# Editing a nanobody against a YopX family protein

Target, a YopX family protein from Streptococcus equi: MNKEFRVWDSLCKEMNLVEIINYEDSKIYPFCKEGFKRIMHFDEAVLMQLAYYDDNVVIYDKDILRDSNSGKLGVVVYSYKHCVWKVITQTKDELLFDWLDCDVVGNAYENPELLKGIW

Starting nanobody, numbered sequentially along the chain: EVQLVESGGGLVQPGGSLRLSCAASGYTFSFDVMGWYRQAPGKGREFVAAIFFGGSPVYADSVKGRFTISRDNSKNTVYLQMNSLRAEDTAVYYCAAKNWGYPEDKYWGQGTQVTVSS

Computed backbone of the complex, before any changes:
């Protein structure tokens, strides 16, 4: 199991853990404890990288955070322009470093209803 | 240069329907998020609906059940089907789009007027 990523299956609308990312066949093999899960082509998948972790919190790309002090929501993204993790809020984008006192309340794919205007 | 162009606005009676379209030009990639905002005279811009690439649509409570957002990724186009229109839906409707990897940028159209009046 590759904890560096999780993967959204765009066809089945399902979040999966990652077993193998295979660049030779362009497929993502989801982790499956029992039974079978659909093997995804790269074109059908949204990979979400681990952004931050410590003893209290694990934060992935596209997680939705609630700031513990203000209750403000934001979505975690990686900025290619600035090479840094950011949180998009209703009004602006902020550094993930400034959001570490938070709760993870969902993600953009399983909980899009939390992002009414936050994108 | 990326441009978003809205169309389909107009004058309609209460209870009527309109279909808005927004076509993106000047780029080859699908946006991660496309959506609609609206602004009535004297009010702030408010969220209406959005749809994520590979994801599900999301709606403001005031339009849920009446409006349907959809997208055609091959045409880089987003649509807003507006049914059961009310006077309070009168606004300029703006298309918006974003790629998650460039959170610093959000693209906007110039807007299309929707007027609901008898």

All structures and binding effects described here were computed, not measured.

## Design 1: positions 58, 96 and 101

Changing the binder's valine 58 to threonine, alanine 96 to glycine and glycine 101 to threonine was predicted to compromise binding. Thr58 in CDR2 kept contact with target Pro112 but lost Lys116, and Gly96 in CDR3 no longer reached target Trp119. Thr101 added packing and a hydrogen bond at target Tyr78, evidently too little to compensate. The starting nanobody remained the reference, the best design so far.

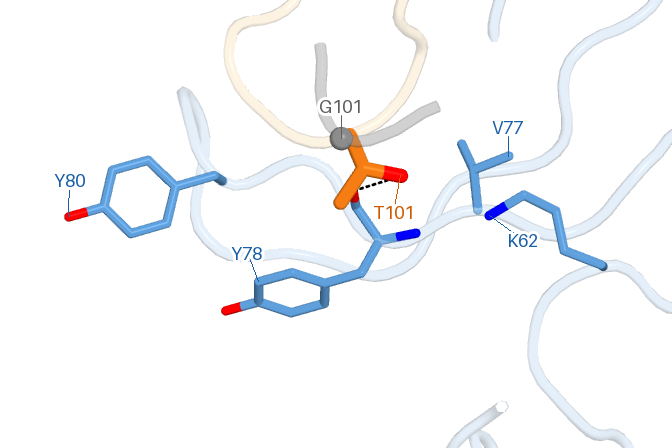
Glycine 101 to threonine, with the old side chain gray, the new one orange, and target Lys62, Val77, Tyr78 and Tyr80 blue. Each close-up shows one of several predicted models, with close polar atoms joined by dashes; the text goes by what most predictions agree on, which may be fewer bonds.

## Design 2: positions 52 and 54

Grafting phenylalanine 52 to leucine and glycine 54 to leucine onto the reference improved its modelled grip. Residue 52 traded target Pro112 and Leu115 for Ala108, Tyr109 and Trp119. Leu54 kept the backbone hydrogen bond to target Trp8, lost the one to Lys13, and packed against Ser10, Glu44, Ala45 and Val46. CDR2 may have fitted the surface better, though neither edit was tested alone. Both were carried forward.

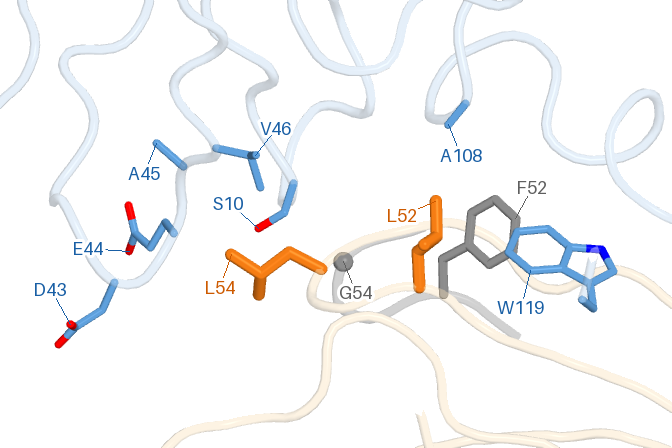
Glycine 54 to leucine and phenylalanine 52 to leucine, with target Ser10, Glu44, Val46, Ala108 and Trp119.

## Design 3: position 58

Introducing valine 58 to serine strengthened predicted binding. Valine had touched target Pro112, Glu113, Lys116 and Trp119, whereas serine touched only Pro112. Meanwhile, binder Tyr37 and Ala96 regained Trp119, as Phe47 and Leu52 lost it. A small polar residue perhaps let this part of the target settle more comfortably. This design became the reference.

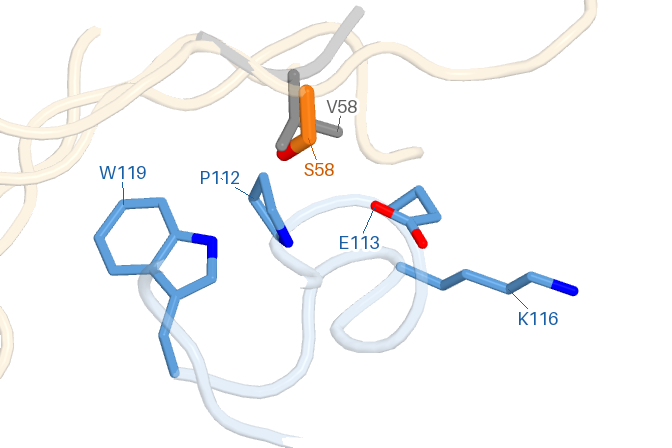
Valine 58 to serine, with target Pro112, Glu113, Lys116 and Trp119.

## Design 4: position 33

The valine 33 to isoleucine variant maintained its predicted affinity. Both hydrophobic side chains packed against target Trp119 from CDR1, and the extra carbon found no new partner. Valine stayed.

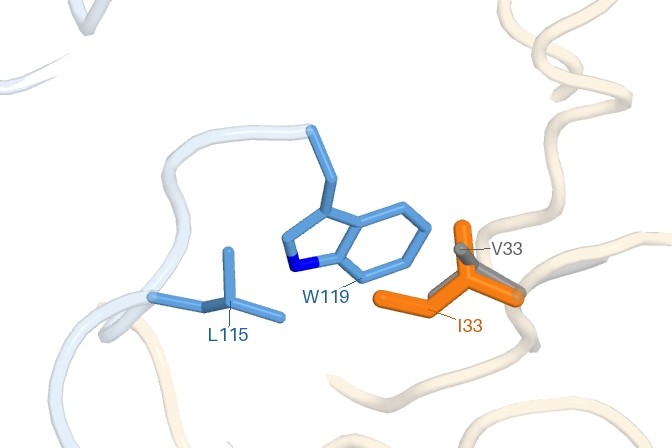
Valine 33 to isoleucine, with target Leu115 and Trp119.

## Design 5: positions 33, 53 and 54

Changing valine 33 to isoleucine, phenylalanine 53 to serine and leucine 54 to glycine left predicted binding about the same. Ile33 still met target Trp119, but Ser53 lost the backbone hydrogen bond to target Tyr109, and Gly54 gave up leucine's packing and its bond to target Trp8. New hydrogen bonds, from binder Ser58 to target Pro112 and binder Trp100 to target Tyr109, may have offset this. The reference stood.

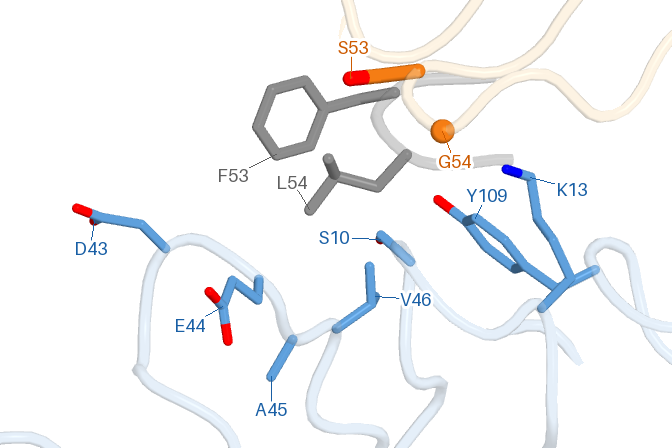
Leucine 54 to glycine and phenylalanine 53 to serine, with target Ser10, Lys13, Glu44, Val46 and Tyr109.

## Design 6: positions 56, 99 and 101

Grafting on serine 56 to glycine, asparagine 99 to aspartate and glycine 101 to asparagine tightened the modelled grip. Position 56 remained marginal, and 99 had no stable contact before or after. Asn101 preserved the backbone-to-backbone hydrogen bond with target Tyr80 and added packing there. Elsewhere, binder Leu52 reached target Leu115, and Ser58 exchanged target Pro112 for a hydrogen bond to the Lys116 backbone. The gain could not be assigned to one edit, and all three entered the reference.

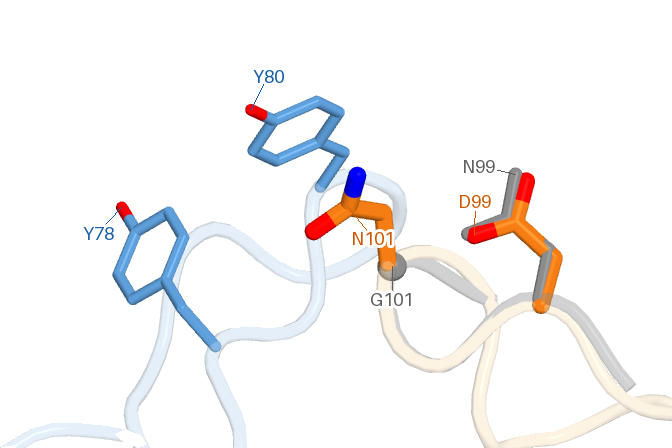
Glycine 101 to asparagine and asparagine 99 to aspartate, with target Tyr78 and Tyr80.

## Design 7: position 54

With leucine 54 to tyrosine introduced, binding was expected to stay about the same. Tyrosine kept leucine's contacts and added packing and a hydrogen bond at target Asp43, while neighboring binder Phe53 lost its bond to target Tyr109. The site seemed to accommodate a ring without rewarding it, and leucine stayed.

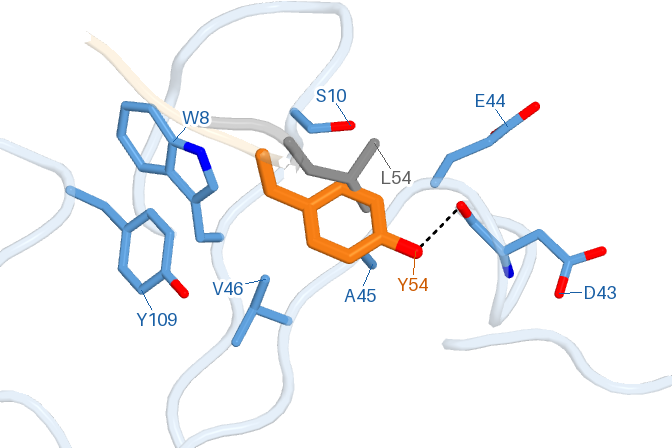
Leucine 54 to tyrosine, with target Trp8, Ser10, Asp43, Glu44 and Val46.

## Design 8: positions 32, 102 and 103

Predicted affinity fell sharply for the variant combining aspartate 32 to glutamate, tyrosine 102 to proline and proline 103 to asparagine. The longer Glu32 formed a salt bridge with target Lys62. However, residue 102 left target Tyr80 and took over Pro103's place against Val77, Ser79 and Ile88, while Asn103 hydrogen-bonded to target Ser79 and His82. Moving the proline probably reshaped CDR3 at a cost the new bonds could not repay. The edits were dropped.

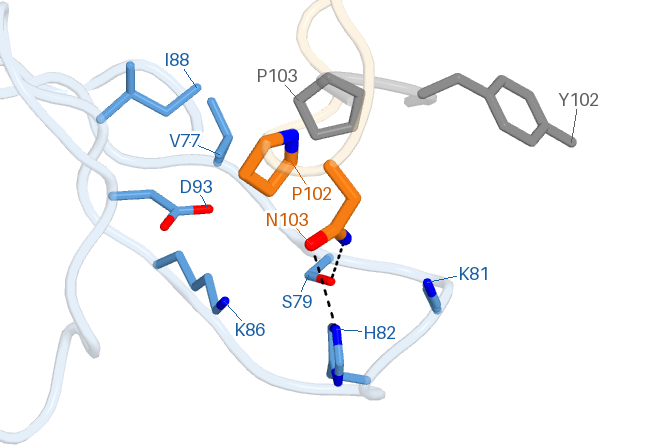
Proline 103 to asparagine and tyrosine 102 to proline, with the old binder laid onto the new pose beside target Val77, Ser79, His82 and Ile88.

## Design 9: positions 102 and 104

Changing tyrosine 102 to histidine and glutamate 104 to tyrosine compromised predicted binding. His102 still packed on target Tyr80, but Tyr104 had no lasting contact. Glutamate had hydrogen-bonded to target Ser79 and His82 and formed a salt bridge with Lys86. Losing that network was the likelier cause, even though glutamate sat near the similarly charged target Asp93. Neither edit was kept.

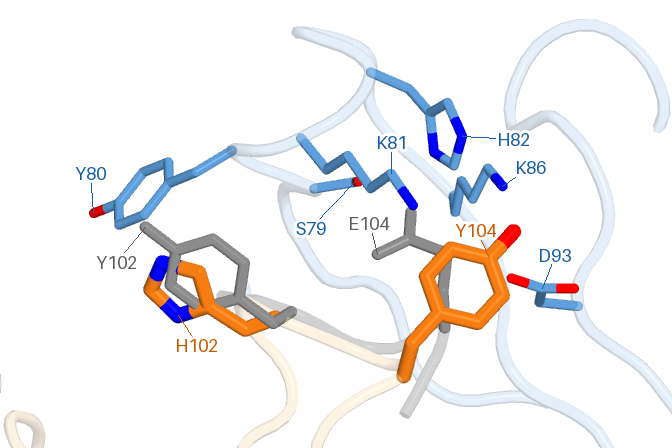
Glutamate 104 to tyrosine and tyrosine 102 to histidine, with target Ser79, Tyr80, His82 and Lys86.

## Design 10: positions 54 and 98

Grafting on leucine 54 to glycine and lysine 98 to glutamine left the modelled grip essentially unchanged. Gly54 shed leucine's packing but held the backbone bond to target Trp8. Gln98, like lysine, packed and hydrogen-bonded at target Trp119, suggesting that a positive charge was dispensable there. The reference stood.

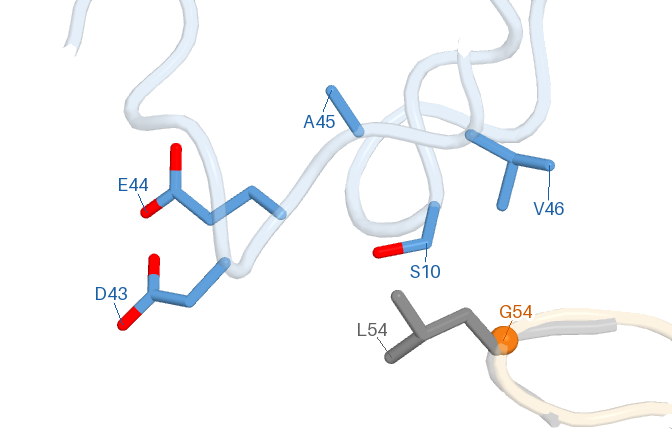
Leucine 54 to glycine, with target Ser10, Asp43, Glu44, Ala45 and Val46.

## Design 11: position 59

Introducing tyrosine 59 to tryptophan made little difference to predicted binding. Either residue only grazed target Lys116, so the larger ring had little to work with. Tyrosine stayed.

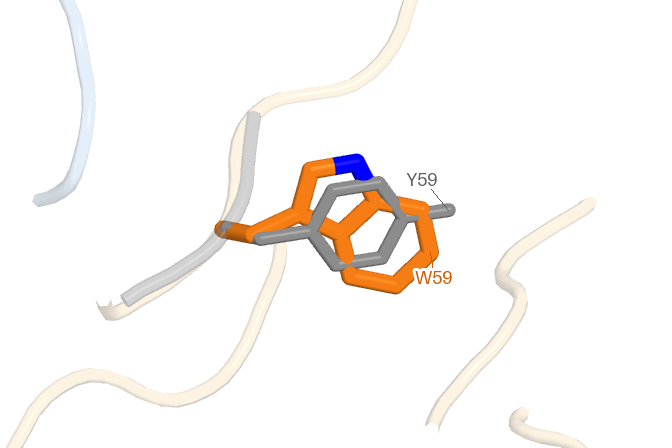
Tyrosine 59 to tryptophan, with no target residue close enough to be drawn.

## Design 12: position 96

The alanine 96 to arginine variant maintained its computed affinity. Arginine kept the packing on target Trp119 and hydrogen-bonded to its backbone, but binder Lys106 lost its own bond to that backbone. One donor apparently replaced another, and alanine stayed.

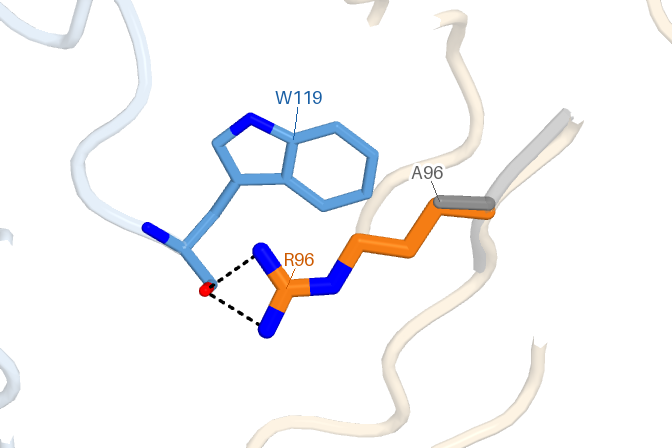
Alanine 96 to arginine, with target Trp119.

## Design 13: position 102

Changing tyrosine 102 to aspartate was predicted to compromise binding. Tyrosine had packed against target Tyr80, whereas the short, charged aspartate merely brushed Lys81. Binder Pro103 also lost target Val77 and Ser79. This single edit suggested that the ring both supplied contact and helped seat its neighbor, and tyrosine was retained.

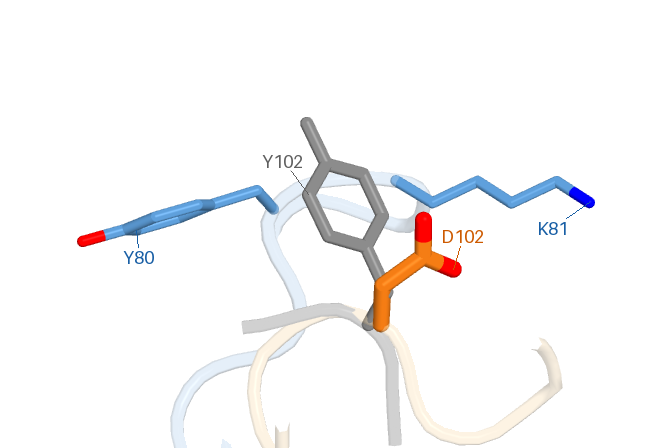
Tyrosine 102 to aspartate, with target Tyr80 and Lys81.

## Design 14: positions 56, 58 and 101

Grafting on glycine 56 to glutamate, serine 58 to glutamate and asparagine 101 to isoleucine greatly loosened the modelled grip. Glu56 gained a salt bridge with target Lys13. Glu58 traded the bond to target Lys116 for one to the Glu113 backbone, bringing two negative side chains together. Ile101 still packed on target Tyr80 but lost the backbone hydrogen bond. Repulsion and the missing bond could both have contributed, and the edits were discarded.

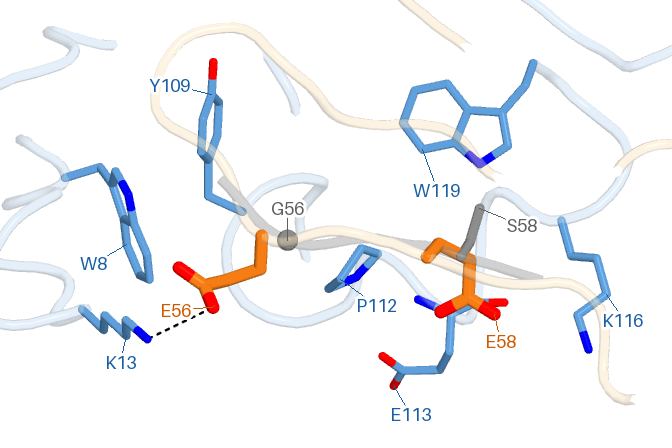
Serine 58 to glutamate and glycine 56 to glutamate, with target Lys13, Pro112, Glu113 and Lys116.

## Design 15: positions 101 and 106

With asparagine 101 to glycine and lysine 106 to methionine introduced, binding was expected to hold steady. Gly101 lost its packing on target Tyr80 but kept the backbone bond, so asparagine's side chain appeared inessential. Met106 packed on target Trp119 without lysine's hydrogen bond, while binder Tyr37 gained one to that residue. The reference was unchanged.

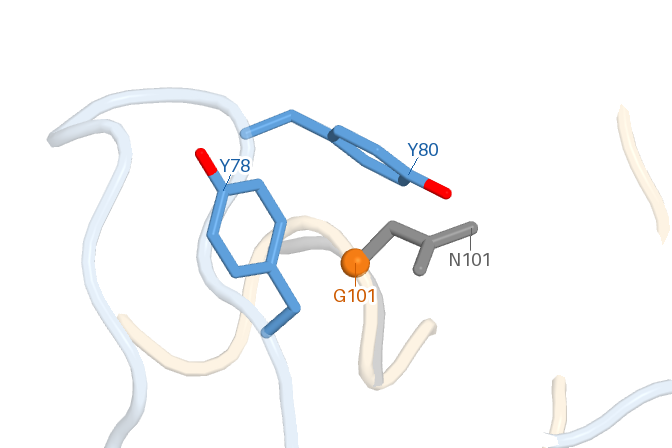
Asparagine 101 to glycine, with target Tyr78 and Tyr80.

## Design 16: position 55

The glycine 55 to asparagine variant's predicted affinity decreased. Glycine had scarcely touched target Tyr109, while asparagine packed on Trp8 and Tyr109 and bonded to the latter's backbone. Binder Trp100 lost target Leu115, but that also happened in neutral designs, so the contacts did not explain the decline. CDR2 may have needed glycine's backbone freedom, and glycine stayed.

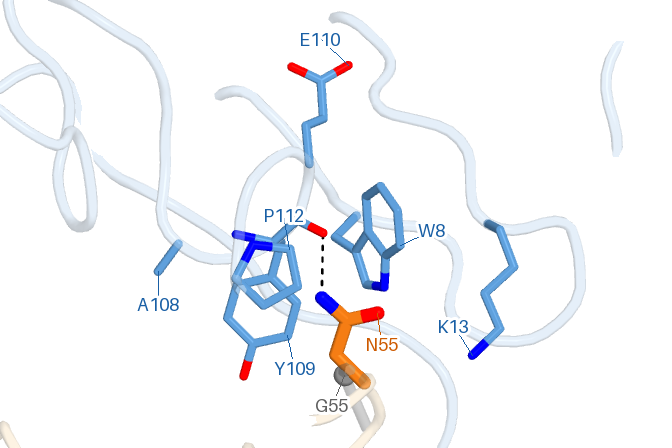
Glycine 55 to asparagine, with target Trp8, Lys13, Ala108 and Tyr109.

## Design 17: positions 97 and 101

Changing alanine 97 to tryptophan and asparagine 101 to valine severely compromised predicted binding. Trp97 lost alanine's faint contact with target Trp119, while Val101 kept both the bond and the packing at target Tyr80. These contacts hardly accounted for so large a drop. Tryptophan's bulk or valine's branching next to the backbone may have strained CDR3. Neither edit was kept.

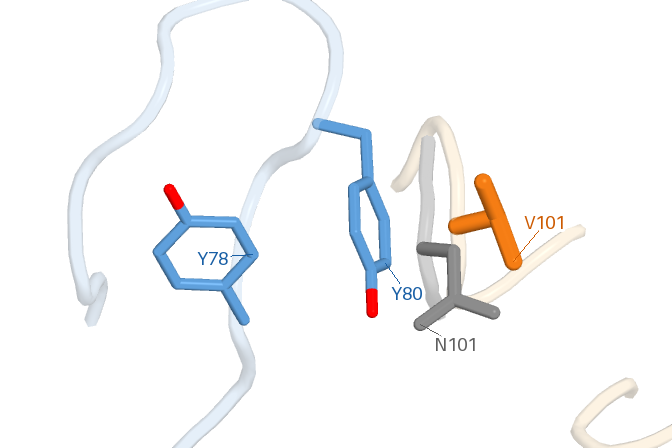
Asparagine 101 to valine, with target Tyr78 and Tyr80.

## Design 18: position 58

Grafting on serine 58 to asparagine left the modelled grip about the same. Asparagine kept the hydrogen bond to the backbone of target Lys116 and added one to Gly117. Either small, uncharged polar residue seemed to suit this stretch of backbone, and serine stayed.

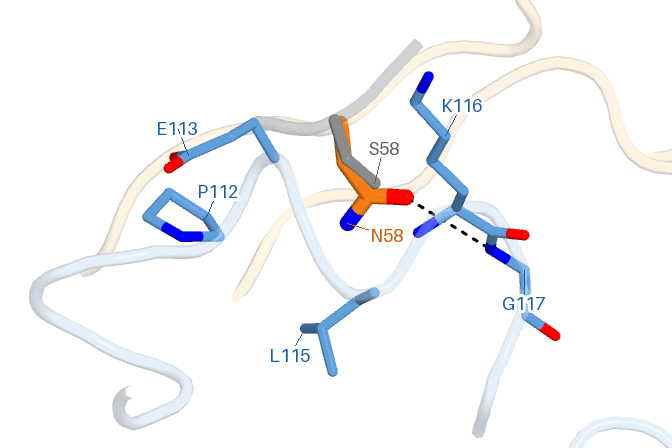
Serine 58 to asparagine, with target Pro112, Glu113, Lys116 and Gly117.

## Design 19: positions 59 and 104

Introducing tyrosine 59 to histidine and glutamate 104 to phenylalanine weakened predicted binding. His59, like tyrosine, only skimmed target Lys116. Phe104 forfeited glutamate's bonds to target Ser79, His82 and Lys86 and just brushed Asp93. As in design 9, a ring appeared to be a poor substitute for the carboxylate, and the reference stood.

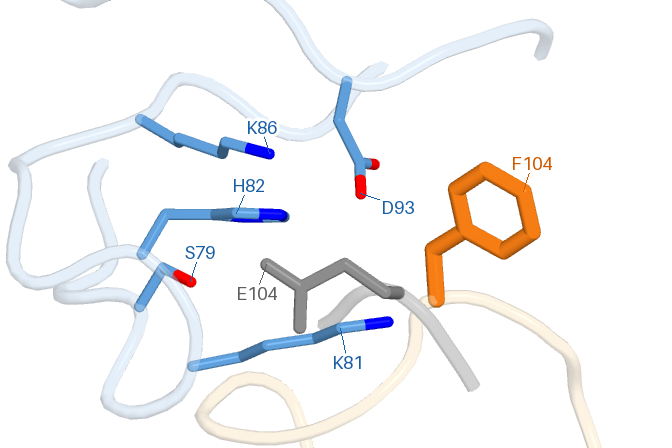
Glutamate 104 to phenylalanine, with target Ser79, Lys81, His82, Lys86 and Asp93.

## What the target wants from a binder

Design 6 was the best overall, with a confidently modelled interface and far better predicted binding than the start. It carried phenylalanine 52 to leucine, glycine 54 to leucine, serine 56 to glycine, valine 58 to serine, asparagine 99 to aspartate and glycine 101 to asparagine.

Its sequence: EVQLVESGGGLVQPGGSLRLSCAASGYTFSFDVMGWYRQAPGKGREFVAAILFLGGPSYADSVKGRFTISRDNSKNTVYLQMNSLRAEDTAVYYCAAKDWNYPEDKYWGQGTQVTVSS

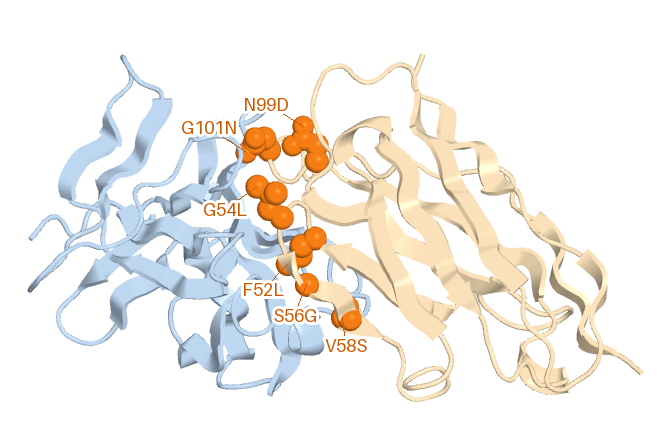
The final complex, with the target pale blue, the binder pale orange and the side chains that differ from the start as orange spheres.

The predictions favored surrounding target Trp119 with binder Val33, Tyr37, Ala50, Ala96, Lys98, Trp100 and Lys106, though similar or long side chains were tolerated at several of these positions. Trp100 also spanned the target's hydrophobic Val75, Val77 and Ile88, while framework Phe47 and Asp61 held target Lys116. These three binder residues were never edited, so their importance was inferred from contacts alone.

In CDR2, the predictions favored leucine at 52 against target Ala108, Tyr109 and Leu115, glycine at 55, and serine or asparagine at 58 facing the target backbone. Position 54 accepted leucine, tyrosine or glycine. In CDR3, they favored asparagine or glycine at 101, backbone-bonded to target Tyr80, followed by a tyrosine against that same residue, a proline against target Val77 and Ile88, and a glutamate linking target Ser79, His82 and Lys86.

The clearest edits to avoid were asparagine at 55 and aspartate at 102, each unfavorable alone. Rings at 104, glutamate at 58, tryptophan at 97, a shifted CDR3 proline, and threonine, isoleucine or valine at 101 appeared only in designs with weaker predicted binding, but always alongside other edits. Added contacts, even salt bridges, did not reliably improve the prediction.